# Fitting a minibinder to osmotically inducible protein C

A surface that mixes oily side chains with charged ones poses a chemical problem: a binder must cover the oily parts without stranding polar groups away from water. Our site on osmotically inducible protein C is such a surface, and its partner is a helical minibinder of 90 residues. Nothing here is measured; every structure and outcome is a computed prediction.

Target: MLEYEINAHVLNGGIARAKANQSEIMFDATSGRDEVLPNPAELLLTSLAACMLKNVQRYSEILNISYRKARISIDGKRNDNPPFISEINYTLEIDTDENERTIVTLHKNILKFGTITNTLGKACKLEGTIRIVKY

Starting binder: DNHYTREELIEMLRELLSIMKELKEEAEKIGNPDMQQILEVLMSNAEDYLEEFEEDDDIDDDELEEVELAIRYIRRVIKELEEALREEAQ

The two are predicted to dock like this:
Amino acid sequence: MLEYEINAHVLNGGIARAKANQSEIMFDATSGRDEVLPNPAELLLTSLAACMLKNVQRYSEILNISYRKARISIDGKRNDNPPFISEINYTLEIDTDENERTIVTLHKNILKFGTITNTLGKACKLEGTIRIVKY
Amino acid sequence: DNHYTREELIEMLRELLSIMKELKEEAEKIGNPDMQQILEVLMSNAEDYLEEFEEDDDIDDDELEEVELAIRYIRRVIKELEEALREEAQ
């Protein structure tokens, strides 16, 4: 069983820092909206992006799929009463010479075996597409 | 064109699933999570092919060839994992 731990604290003015592994992530913990730093919703969407991009690499290796680059765009909608993320939509773009059927298979595996993907899929409406692009 | 009929590919997929199930149990015994994940993914994909063959009567030659190539790849991975398991047992 894999277990995870992070530690975080507020700095001056509501800017905050989290230590994860050997890295630091700065974020907005103000009562309003910081001009620069990501807020909690954006951190949530970022964790999904990390999960999906990491799994593009992992399942491409397992399934013998070749690609050059992967990019993802994610947006989310916040319900106000009660507050929660009700919808998340993504577009995953793969620069590859593989055919569309292969990329559909990759997408199925990312959805089936992704930890954050499965967690968020149980919590809200999670939808998206994968497509081949050439850069 | 492909060398195998739909029925032959189904039998091959079932045989591979049986072999991979045994290998996954061995990988669990020795505590090798990387091998377990590889086998779980390949087994899931083989099961998807079987389900598609059982539910879809209109499978074209390109799909049959794709499955044949996947079977050849899975057999190669099985050989590599069996060799790795023998080395860890020593």

Initially, binder helix 2 sets V41 against target Y59, I62, L63 and F113, while helix 3 reaches target R101 and N64. A script chooses the edits, applying each trial to the best design so far, called the parent.

## 1. E40S, V41T, L42I and N45R

Bearing E40S, V41T, L42I and N45R, the binder is predicted to bind much less strongly. In the parent, positions 40 to 42 cover the target's hydrophobic patch and N45 hydrogen-bonds to target N109. The variant has no reliable placement, and no single edit can be blamed.

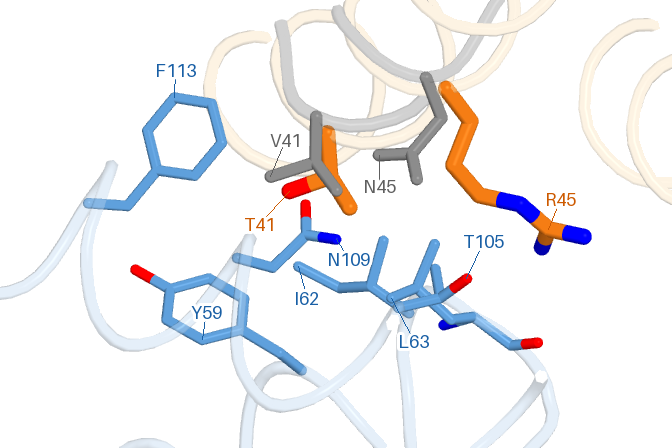
V41T and N45R overlaid on the parent's pose near target Y59, I62 and N109, with old side chains gray, new ones orange and target residues blue. The close-ups each come from a single predicted structure, whose polar contacts are dashed; the text follows the consensus of the predictions, so the two can differ.

## 2. D34Q, V41I, S44R and Y73K

In our computational screen, D34Q, V41I, S44R and Y73K together are predicted to weaken binding sharply. No trustworthy pose emerges. Removing the acid paired with target R58 and putting arginine beside target K112 may both contribute.

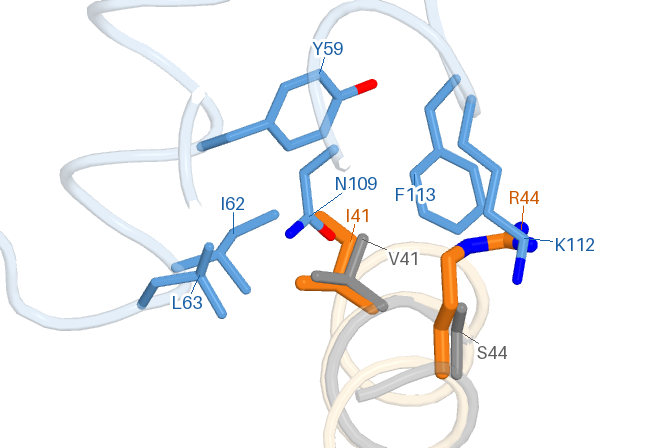
V41I and S44R overlaid on the parent's pose near target I62, K112 and F113.

## 3. Q37A and D60E

Carrying Q37A and D60E, the binder falls behind the parent in predicted binding. Alanine cannot replace Q37's hydrogen bonds to target R58 and Y59, whereas binder loop residue D60 only grazes target R101. That makes Q37A the likelier cause, though the variant's pose is uncertain.

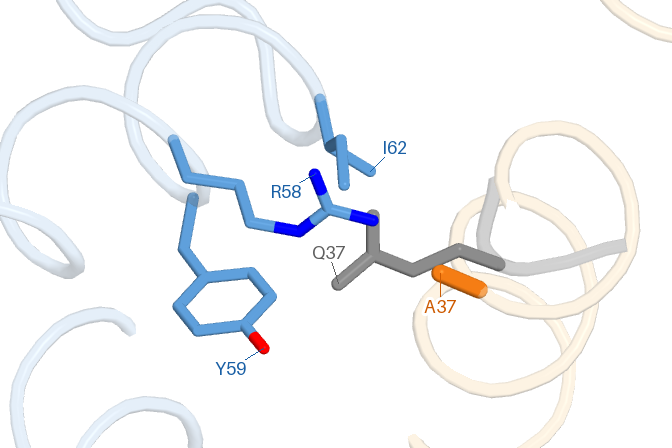
Q37A beside target R58, Y59 and I62.

## 4. I38F and V41L

With I38F and V41L, modelled binding weakens greatly. Both original side chains rest on target I62, and both replacements are larger. Crowding is plausible, but there is no dependable pose to check.

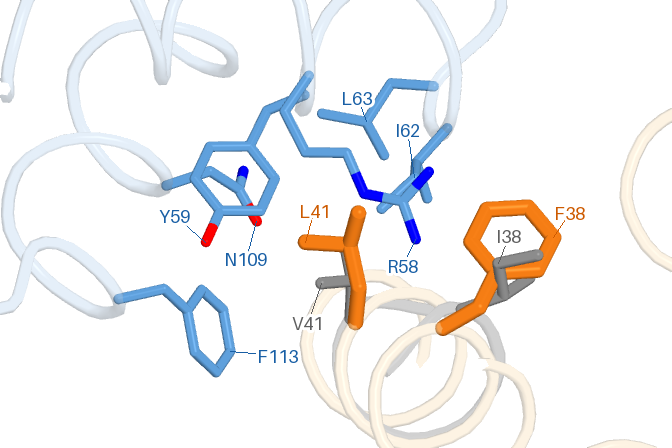
I38F and V41L overlaid on the parent's pose near target Y59, I62 and L63.

## 5. Q37E and L69K

Bearing Q37E and L69K, the binder is expected to bind more strongly, and it becomes the parent. Glutamate keeps glutamine's reach and its hydrogen bond to target Y59, while its charge allows a salt bridge with target R58. Binder position 69 makes no consistent contact here, so Q37E probably matters more, although it is not tested alone.

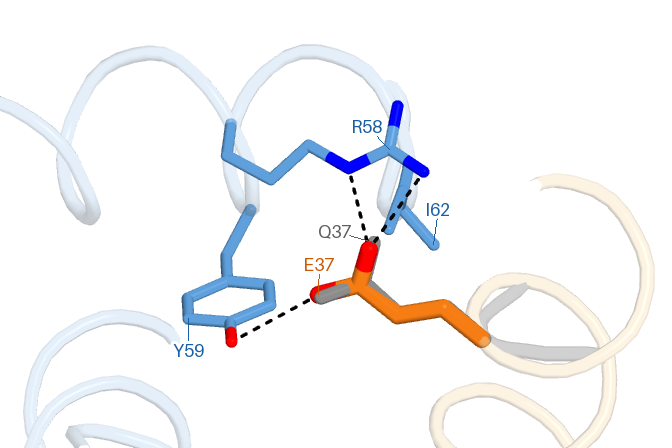
Q37E beside target R58, Y59 and I62.

## 6. N45D and E66L

Our screen predicts that N45D with E66L weakens binding severely. Leucine cannot keep E66's salt bridge to target R101, and aspartate puts a charge where a neutral amide meets target N109. Either could hurt, but the variant's placement is unresolved.

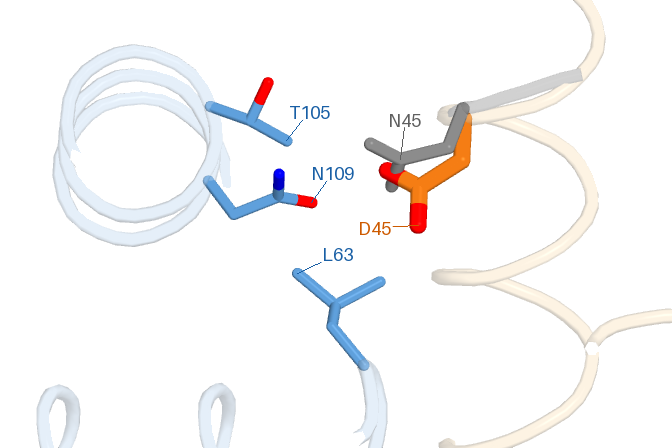
N45D overlaid on the parent's pose near target L63, T105 and N109.

## 7. N45S

Carrying N45S, the binder has poorer computed binding than the parent. Serine loses the hydrogen bond to target N109 and only brushes target L63, suggesting that it is too short for this spot.

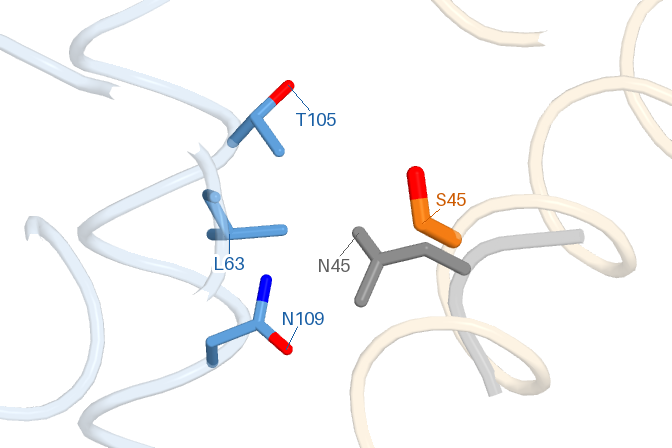
N45S beside target L63, T105 and N109.

## 8. D48E

With D48E, predicted binding holds about steady, and the parent stays. The longer acid gives up a salt bridge and merely skims target K108, so that pairing appears to contribute little.

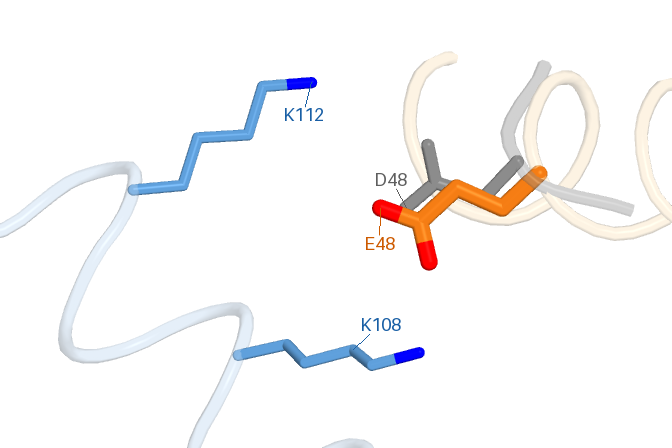
D48E beside target K108 and K112.

## 9. E40R and D48N

Bearing E40R and D48N, the binder is predicted to bind less strongly. Arginine still lies against target F113, but the bridge to target K108 and binder N45's hydrogen bond disappear. Since trial 8 loses that bridge harmlessly, the cost may come from making helix 2 more positive near the target's lysines.

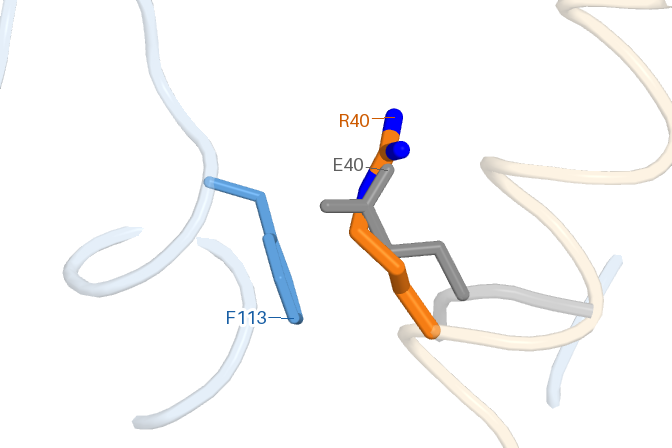
E40R beside target F113.

## 10. E63I and K79R

In our screen, E63I and K79R are predicted to strengthen binding, and both carry forward. Isoleucine still leans on target R101 but forfeits the salt bridge, while binder position 79 has no lasting target contact before or after. A nonpolar neighbour may suit arginine's hydrocarbon stem, but the contacts do not clearly explain the gain.

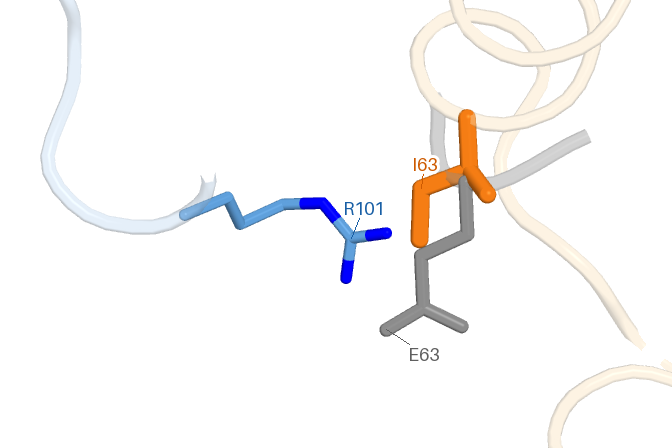
E63I beside target R101.

## 11. Y73N

Carrying Y73N, the binder improves on the parent in modelled binding and replaces it. Like tyrosine, asparagine hydrogen-bonds to the backbone of target I62 and touches target N64. Binder N45 also regains its bond to target N109, lost in trial 10. Perhaps making the same contacts with less bulk lets the helices settle better.

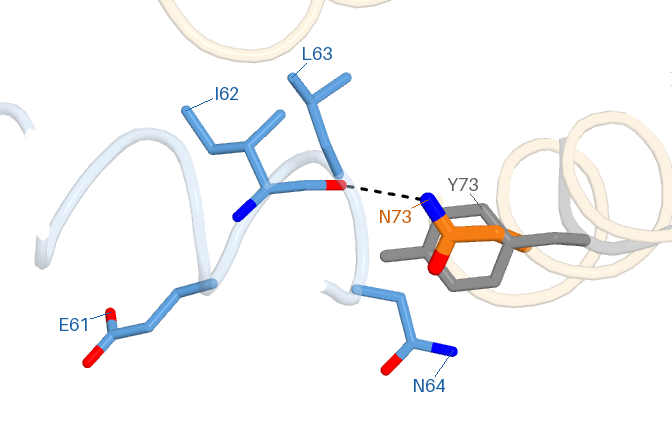
Y73N beside target I62 and N64.

## 12. D1S, S44D, E55A and E66D

With D1S, S44D, E55A and E66D, predicted binding improves, and all four enter the parent. Binder D44 turns a hydrogen bond with target K112 into a salt bridge, and binder E40 now pairs with that lysine too. D66 keeps the bridge to target R101 and adds a hydrogen bond to target N99. Binder positions 1 and 55 make no stable contact, so the new aspartates are the likely contributors, though neither is isolated.

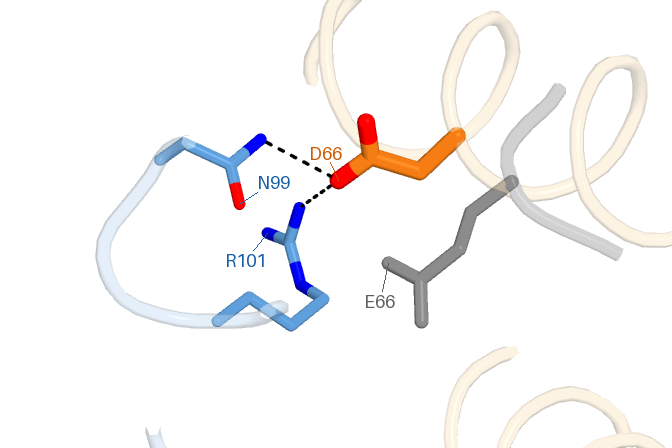
E66D beside target N99 and R101.

## 13. E37Y, D62I, D66S and N73P

Bearing E37Y, D62I, D66S and N73P, the binder is expected to bind far less strongly. Removing three acids eliminates their salt bridges to target R58 and R101. Proline loses the bond to the backbone of target I62 and may distort helix 3. These costs cannot be separated.

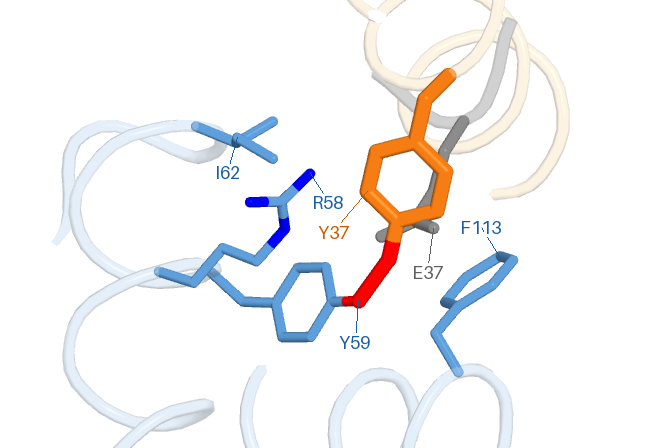
E37Y beside target R58, Y59 and F113.

## 14. E37D

Our screen predicts that E37D weakens binding greatly. Aspartate still pairs with target R58, but loses the hydrogen bond to target Y59 and the packing against target Y59 and F113. The charge is unchanged and the side chain is one carbon shorter, which points to reach as the cause.

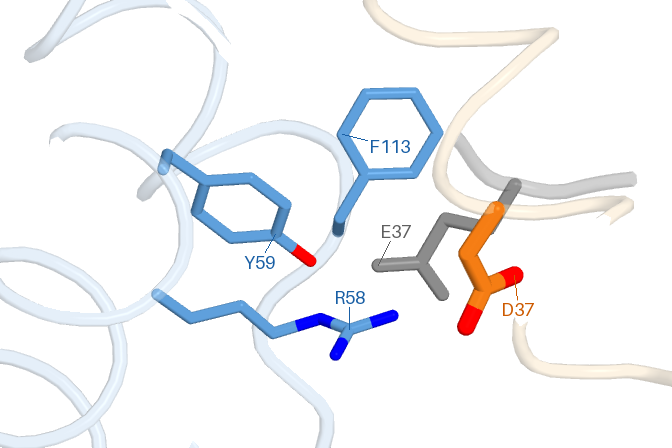
E37D beside target R58, Y59 and F113.

## 15. E37D, E40K, L42I and N73Q

Carrying E37D, E40K, L42I and N73Q, the binder falls far below the parent in computed binding. Lysine loses the bridge to target K112 and isoleucine scarcely reaches target I62, while glutamine preserves the backbone hydrogen bond. E37D again loses its aromatic contacts and is very costly alone, so the other edits are hard to judge.

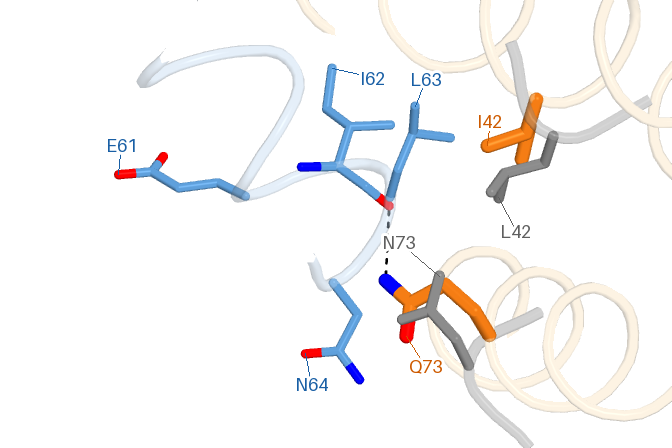
N73Q and L42I near target I62, L63 and N64.

## 16. L42F

With L42F, modelled binding weakens sharply. The ring keeps leucine's contact with target I62 and adds target L63, but binder N45 loses its own contact there, and binder N73 lets go of target I62 and N64. The extra bulk seems to displace its neighbours.

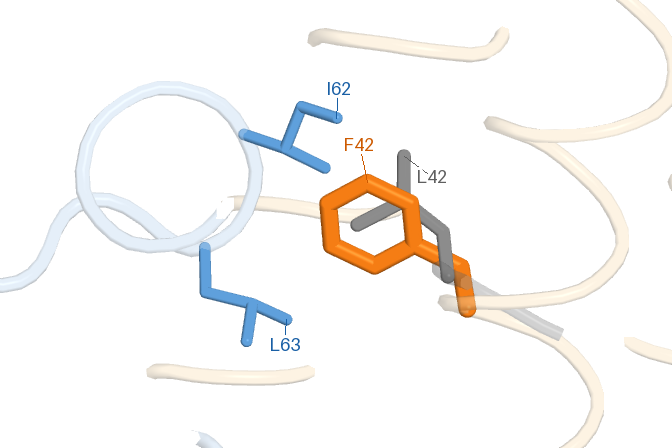
L42F beside target I62 and L63.

## 17. E40Q

Bearing E40Q, the binder is predicted to bind about as strongly as before, and the parent stays. Glutamine remains against target F113 without the salt bridge to target K112, perhaps at little cost because binder D44 already pairs with that lysine.

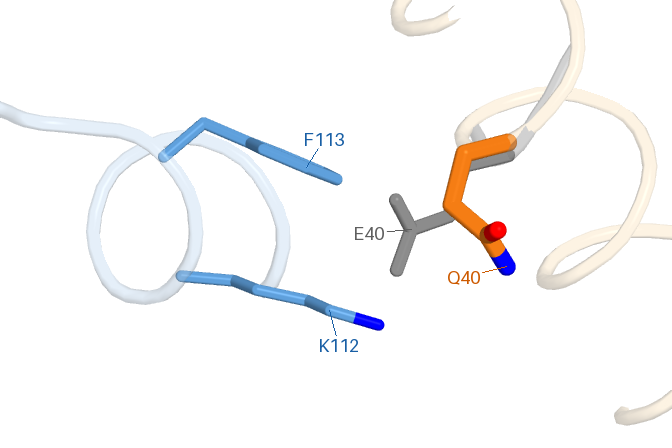
E40Q beside target K112 and F113.

## What this target wants

The best design comes from trial 12, and its predicted binding is far better than that of the start. It carries D1S, Q37E, S44D, E55A, E63I, E66D, L69K, Y73N and K79R.

Final binder: SNHYTREELIEMLRELLSIMKELKEEAEKIGNPDMQEILEVLMDNAEDYLEEFEADDDIDDDILEDVEKAIRNIRRVIRELEEALREEAQ

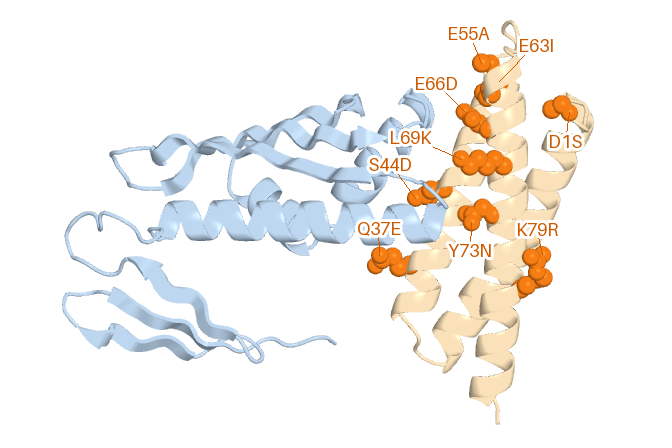
The final complex, with the target pale blue, the binder pale orange and side chains that differ from the start as orange spheres.

The predictions favor a centre of modest aliphatic side chains: binder I38, V41 and L42 gather around target I62, with V41 also meeting target Y59, L63 and F113. Beside them, binder position 37 does best as glutamate, charged for target R58 and long enough for target Y59. Asparagine beats serine at binder position 45 and tyrosine at 73, where it bonds to the target backbone.

Around this centre, the favored design offers acids to the target's positive charges: binder D34 to target R58, D44 to target K112, and D62 and D66 to target R101, which binder Y49 and I63 also touch. Binder K69 pairs with target E98 in the final model. Not every salt bridge counts equally, as those from binder positions 40 and 48 each appear dispensable.

The predictions argue most clearly against shortening binder positions 37 or 45 and against phenylalanine at 42. More tentatively, since these edits come only in combinations, they discourage replacing V41, stripping the acids around target R101, or pointing positive side chains at the target's lysines.